# Side-chain changes in a minibinder against a Tersicoccus antitoxin domain protein

The target was an antitoxin Xre/MbcA/ParS-like toxin-binding domain-containing protein from Tersicoccus.

Target sequence: MTVPAAPDGGATTEAMLAATRRTVDAIEALGAAARALRVPASPELARAVQHTENRWRRLDEEFGLLTAAEAGIRMGSRNDRAARTRVSSARDSLLGVRRGGRNFYPGFQFDDDGRPRPAVVRLLGTARSIDVTDETLALWLVAPAEALHGRRPVDLLDDADDVDRVEQALISRFGVRW

Starting binder sequence: SLPALYIQIIEVVEALEAIADQLKNILAEHDETGGKKLAEIYAKYEDLMKRYAVYLARYNELMAEFNKEKAAQ

Folding the sequences together gives this model.
Amino acid sequence: MTVPAAPDGGATTEAMLAATRRTVDAIEALGAAARALRVPASPELARAVQHTENRWRRLDEEFGLLTAAEAGIRMGSRNDRAARTRVSSARDSLLGVRRGGRNFYPGFQFDDDGRPRPAVVRLLGTARSIDVTDETLALWLVAPAEALHGRRPVDLLDDADDVDRVEQALISRFGVRW
Amino acid sequence: SLPALYIQIIEVVEALEAIADQLKNILAEHDETGGKKLAEIYAKYEDLMKRYAVYLARYNELMAEFNKEKAAQ
Repeated sequence: MTVPAAPDGGATTEAMLAATRRTVDAIEALGAAARALRVPASPELARAVQHTENRWRRLDEEFGLLTAAEAGIRMGSRNDRAARTRVSSARDSLLGVRRGGRNFYPGFQFDDDGRPRPAVVRLLGTARSIDVTDETLALWLVAPAEALHGRRPVDLLDDADDVDRVEQALISRFGVRW
Repeated sequence: SLPALYIQIIEVVEALEAIADQLKNILAEHDETGGKKLAEIYAKYEDLMKRYAVYLARYNELMAEFNKEKAAQ
């Protein structure tokens, strides 16, 4: 029987908090630098941007891109504050995508009772273990996949054998290649 | 191409920014509980920092390719 590592002393806690603040600052600086990159305007860039935006729009239209409050209420919280807390606490099991500076939660990951679907939780764990972003996973799940003979992964999540096939397709598509 | 690489870089940056938001939530949760959930908070921190390292490595790979491609033009 294992108990999670207990905090030792204030020095370790302060180191964690300091590292957290430094990491947040580093990410914000990195984001600013990335958006300052000079890329020549081109029809190719415009098409790539529009294509990606169309994919997110279609996902939103079909399944919804729920805010943290909406997702938490779907999961059973009584109000927006409780809902946001629930979603933050469940982040290891929730597929979340960042759009326009906010996090959204694709609706396909919830069953009719508002619970996270085990198949999606499983695929999320696998995707993260092989360095696939939540955004890449979300868009992959709703698009026809060649390895699935043109079927969408999201349509195959109700049968255990189909979920196995989806997981193998995910690994084959994004996993290490020789 | 530079446009395709740029899109991928921005996607990874957005993933990193989501991690930053979750890290900010750790700071807020610690303050709100007066540090009473430290073990839980530390577990969340460790997970986020592992994911951060992975996404940062991917960002660096993409930036290297971007700079190489740009230099070739």

All structures and outcomes below came from computational prediction, and none was measured experimentally.

## Methionine for Tyr6, isoleucine for Ala20

The first step put methionine in place of binder Tyr6, which lay against target Leu37 and Val39, and isoleucine in place of Ala20, which touched target Val24 and Ile27. These changes were predicted to destabilize the complex greatly. No reliable binding arrangement emerged, leaving the cause uncertain, and the starting design remained the baseline.

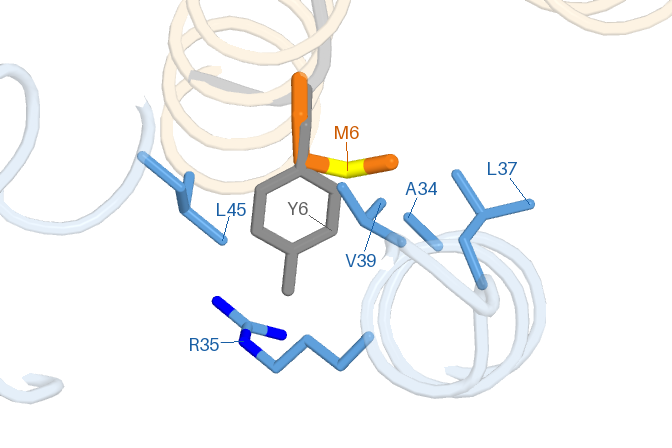
Methionine in place of Tyr6, overlaid on the earlier pose near target Leu37 and Val39, with the old side chain gray, the new orange and target residues blue. Each close-up shows one of several predicted models, with close polar atoms joined by dashes; the discussion ignores those that don't recur across predictions.

## Asparagine for Leu27, valine for Ala39

Binder Leu27, resting on target Leu17, Thr20 and Arg21, became asparagine, while Ala39, without a lasting contact, became valine. Predicted stability was essentially unchanged, and the baseline stayed. Asn27 only grazed those partners, and Val39 brushed target Ala6. New contacts from binder Ile26, His30 and Tyr42 may have compensated.

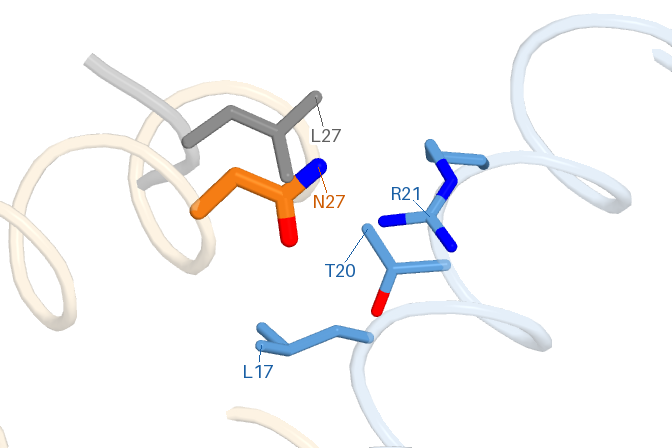
Asparagine in place of Leu27, beside target Leu17, Thr20 and Arg21.

## Glutamate for Ala18, tryptophan for Leu23

Glutamate replaced binder Ala18, which touched target Arg98, and tryptophan replaced Leu23, which met target Thr20, Thr23 and Val24. The pair was predicted to destabilize the complex severely and was dropped. The binder found no dependable placement; crowding by the large indole ring was one possible cause.

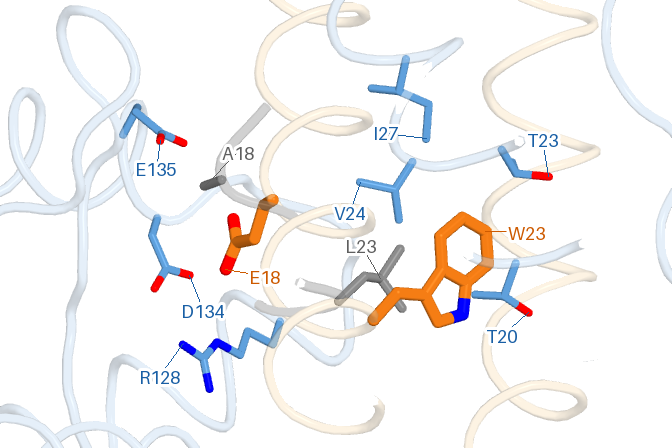
Tryptophan in place of Leu23 and glutamate in place of Ala18, with target Thr20, Thr23, Val24 and Glu135.

## Asparagine for Ala18, valine for Ala28

This step tried asparagine in place of binder Ala18, next to target Arg98, and valine in place of Ala28, which had no regular partner. Together they were predicted to stabilize the complex greatly, and both entered the baseline. Asn18 hydrogen-bonded to target Arg91, Glu135 and the Gly96 backbone, while Val28 stayed out of contact. An amide can both donate and accept hydrogen bonds, which plausibly suited this mixed-charge patch, although neither change was tested alone.

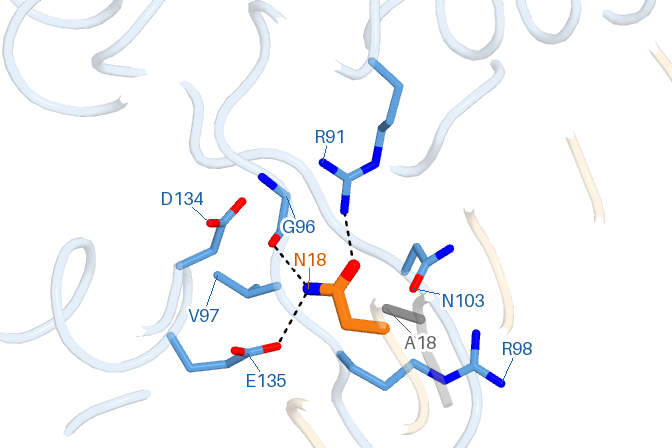
Asparagine in place of Ala18, among target Arg91, Gly96, Arg98 and Glu135.

## Alanine for Ile7, phenylalanine for Leu56

Binder Ile7, which contacted target Ala48 and Val49, became alanine, and Leu56, just reaching target Leu30, became phenylalanine. The prediction left stability about level, so neither was kept. Ala7 lost its contacts while Phe56 settled against target Leu30, so one hydrophobic contact may have offset another.

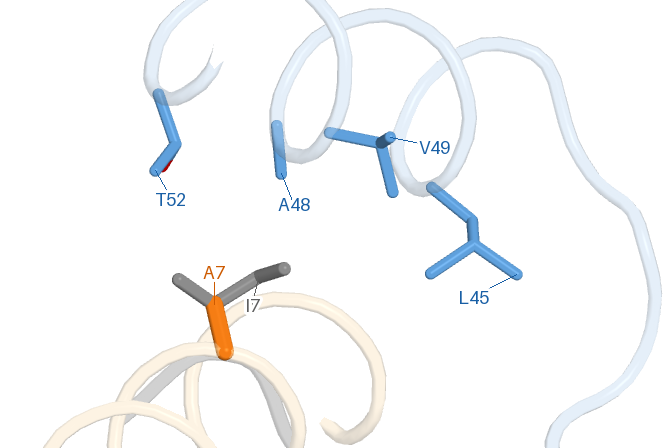
Alanine in place of Ile7, near target Ala48 and Val49.

## Methionine for Tyr45, phenylalanine for Tyr59

Methionine took the place of binder Tyr45, which covered target Met16 and Ala19, and phenylalanine that of Tyr59, which lay on target Leu30. A large predicted destabilization ruled the pair out. Phe59 retained its partner, but Met45 reached only Met16, and the salt bridge from binder Arg51 to target Asp134 disappeared. A flexible chain perhaps covered this surface less well than a flat ring.

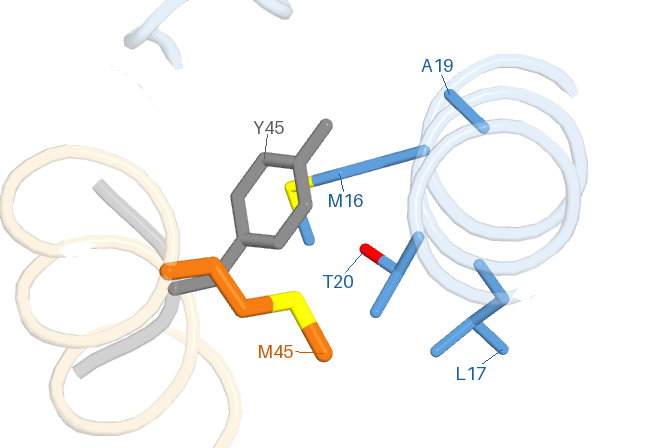
Methionine in place of Tyr45, beside target Met16 and Ala19.

## Tyrosine for Leu16, methionine for Tyr52

Binder Leu16, in contact with target Leu30, changed to tyrosine, and Tyr52, spanning target Thr23 and Ile27, to methionine. This was predicted to destabilize the complex sharply, and the baseline held. Tyr16 touched both target Ile27 and Leu30, but Met52 lost Thr23, and the binder's Arg51 salt bridge again broke. Moving aromatic bulk between the helices may have disturbed their fit.

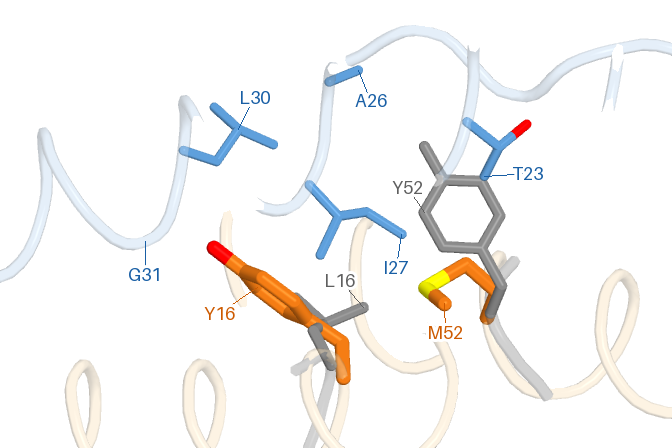
Methionine in place of Tyr52 and tyrosine in place of Leu16, with target Thr23, Ile27 and Leu30.

## Arginine for Pro3, tryptophan for Tyr45

Next came arginine in place of binder Pro3, which sat on target Glu44 and Leu45, and tryptophan in place of Tyr45, over target Met16 and Ala19. The complex was predicted to be greatly destabilized, and both were discarded. Trp45 contacted target Val3, Pro4 and Met16 and hydrogen-bonded to Thr20, but lost Ala19. Arg3 met target Ser42 instead of proline's partners, and binder Ile7 lost its packing, suggesting that the helix tip had loosened.

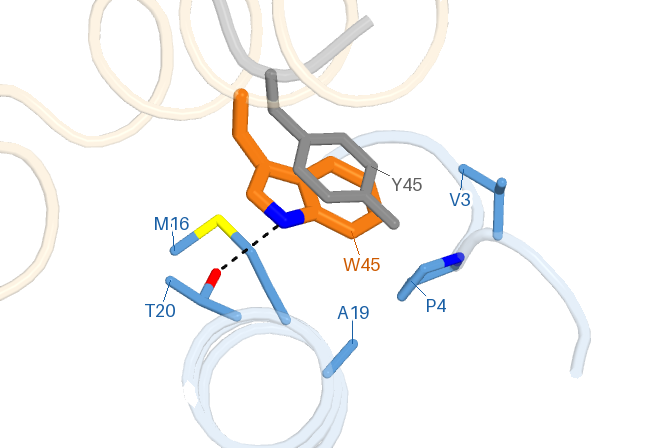
Tryptophan in place of Tyr45, with target Val3, Pro4, Met16, Ala19 and Thr20.

## Alanine for Pro3, valine for Ala20

Alanine replaced binder Pro3, against target Glu44 and Leu45, while valine replaced Ala20, against target Val24 and Ile27. The changes were predicted to destabilize the complex strongly and went no further. Ala3 merely skimmed target Val39. Val20 kept both partners, but the binder shifted and its Asn18 lost the hydrogen bond to target Arg91. As with isoleucine earlier, a branched side chain may have been too bulky at position 20.

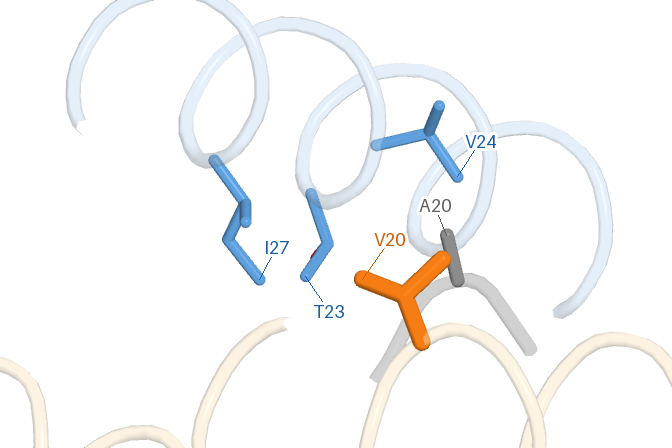
Valine in place of Ala20, facing target Val24 and Ile27.

## Leucine for Asn18, asparagine for Phe66

Binder Asn18, hydrogen-bonded to target Arg91, Gly96 and Glu135, became leucine, and Phe66, lying on target Leu37 and Val39, became asparagine. Heavy destabilization was predicted, so the baseline stood. The binder moved, with Leu18 scarcely reaching target Arg98 and Asn66 holding no contact. Each site had probably received the opposite of the chemistry it needed: a hydrocarbon among polar groups and an amide on a hydrophobic patch.

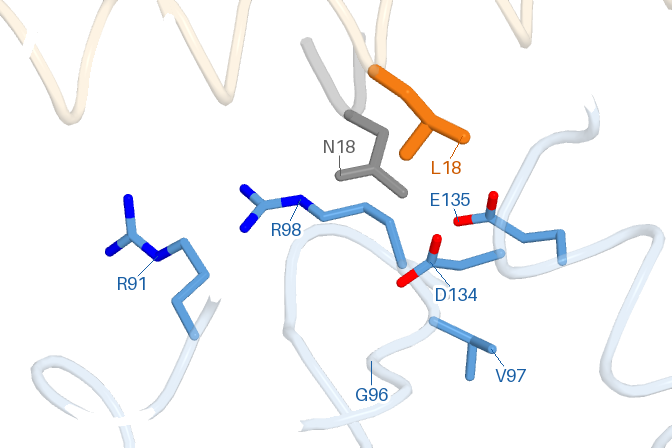
Leucine in place of Asn18, near target Arg91, Gly96, Arg98 and Glu135.

## Glutamine for Glu11, tyrosine for His30

This step placed glutamine at binder Glu11, which grazed target Thr52, and tyrosine at His30, which touched target Thr13 and Leu17. The pair was predicted to stabilize the complex and joined the baseline. Both residues kept the same partners, and binder Asp21 lost its salt bridge to target Arg98, so the contacts did not explain the gain. A larger ring or the removal of a charge might have helped.

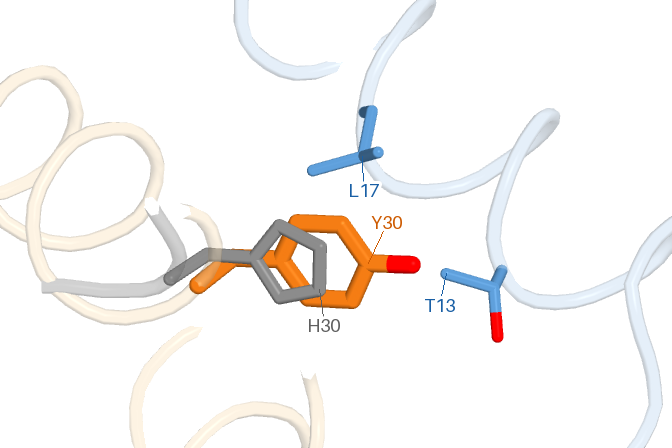
Tyrosine in place of His30, against target Thr13 and Leu17.

## Threonine for Ile10, serine for Ala15

Threonine was tried in place of binder Ile10, which touched target Ala34, and serine in place of Ala15, which touched target Thr133. They were predicted to destabilize the complex and were not retained. Ser15 hydrogen-bonded to target Glu135, but Thr10 lost contact, as did binder Leu16 with target Leu30. New polar bonds apparently did not repay the lost packing and the broken salt bridge from binder Glu14 to target Arg99.

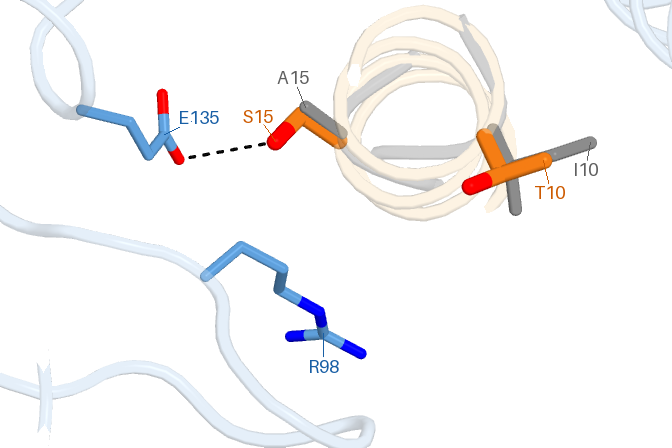
Serine in place of Ala15 and threonine in place of Ile10, with the old binder overlaid on the new pose near target Arg98 and Glu135.

## Arginine for Pro3, glutamine for Ile7

Binder Pro3, on target Glu44 and Leu45, again became arginine, now with glutamine in place of Ile7, on target Ala48 and Val49. This combination was predicted to destabilize the complex greatly and was set aside. The binder shifted, Arg3 kept only Leu45, and Gln7 made no sustained contact. Since alanine had been tolerated at position 7, suspicion fell on the loss of proline, whose rigid ring suits the start of a helix.

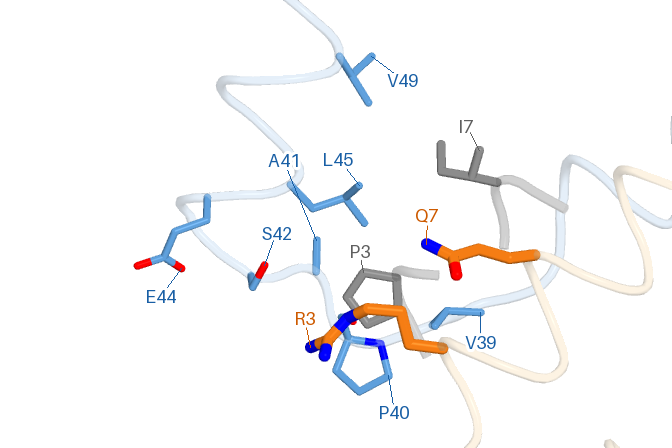
Arginine in place of Pro3 and glutamine in place of Ile7, near target Glu44, Leu45 and Val49.

## Glutamate for Gln11, alanine for Val54

Binder Gln11, lightly touching target Thr52, reverted to glutamate, and Val54, against target Asp131, became alanine. The predicted effect was a large destabilization, leaving the baseline intact. Glu11 had no stable partner, and Ala54 hardly reached Asp131. Binder Asp21 regained its salt bridge, but Glu14 and Arg51 lost theirs. The restored charge, the thinner packing or both could have been responsible.

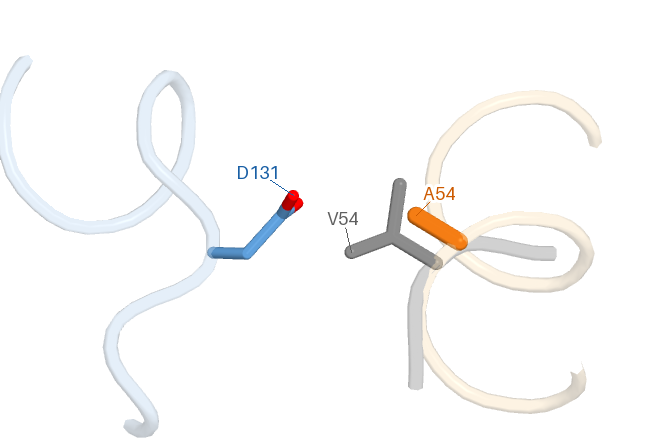
Alanine in place of Val54, beside target Asp131.

## Glutamate for Lys24, tyrosine for Arg58

Glutamate replaced binder Lys24, which lay on target Val24 and formed a salt bridge with Glu28, and tyrosine replaced Arg58, which rested on target Trp178. The step was predicted to destabilize the complex greatly and was not adopted. Glu24 kept the packing but lost the salt bridge, and Tyr58 had no persistent contact. Repulsion from target Glu28 and loss of the arginine–tryptophan contact were both plausible causes.

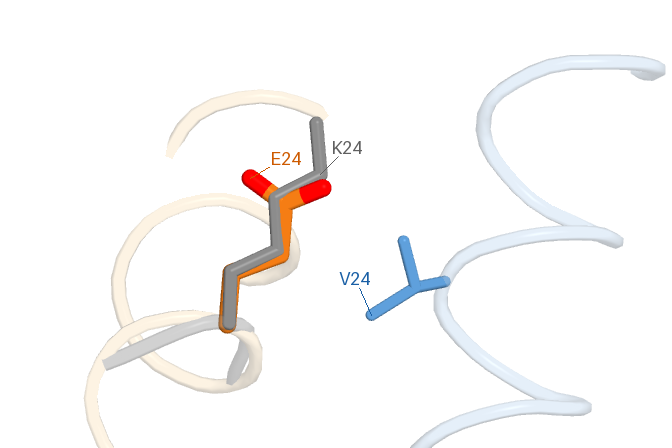
Glutamate in place of Lys24, with the old binder overlaid on the new pose beside target Val24.

## The final design and the target's preferences

The best design carried Gln11, Asn18, Val28 and Tyr30, and was predicted to form a far more stable complex than the starting binder.

Final binder sequence: SLPALYIQIIQVVEALENIADQLKNILVEYDETGGKKLAEIYAKYEDLMKRYAVYLARYNELMAEFNKEKAAQ

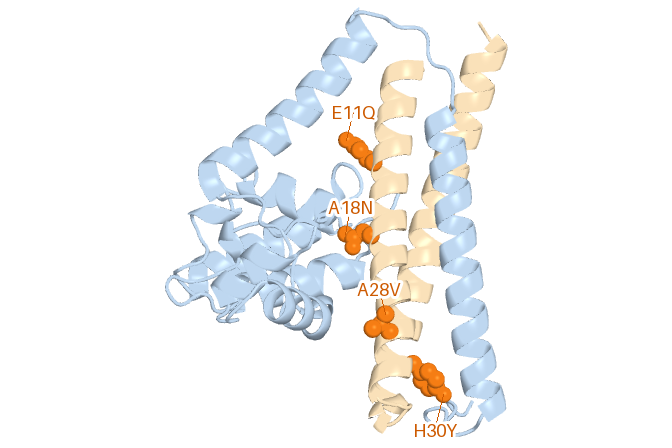
The final complex, with the target pale blue, the binder pale orange and the side chains that differ from the start as orange spheres.

Because changes came in pairs, preferences at single positions remained inferences. The predictions favored hydrophobic coverage of the target's Thr13 to Val39 stretch, with aromatic rings at binder positions 6, 30, 45, 52 and 66, aliphatic side chains at 10, 16 and 23, and a small alanine at 20. They also favored Pro3 against target Glu44 and Leu45, Val54 against target Asp131, and neutral glutamine at 11.

Among polar contacts, the predictions favored asparagine at binder position 18, linking target Arg91, Gly96 and Glu135, and positive charges at 24 and 58, facing target Glu28 and Trp178. Binder positions 7 and 27 appeared more tolerant. The changes to avoid, on these predictions, were added bulk at 20 or 23, replacement of Pro3 or Tyr45, polar residues at 10 or 66, and a negative charge facing target Glu28.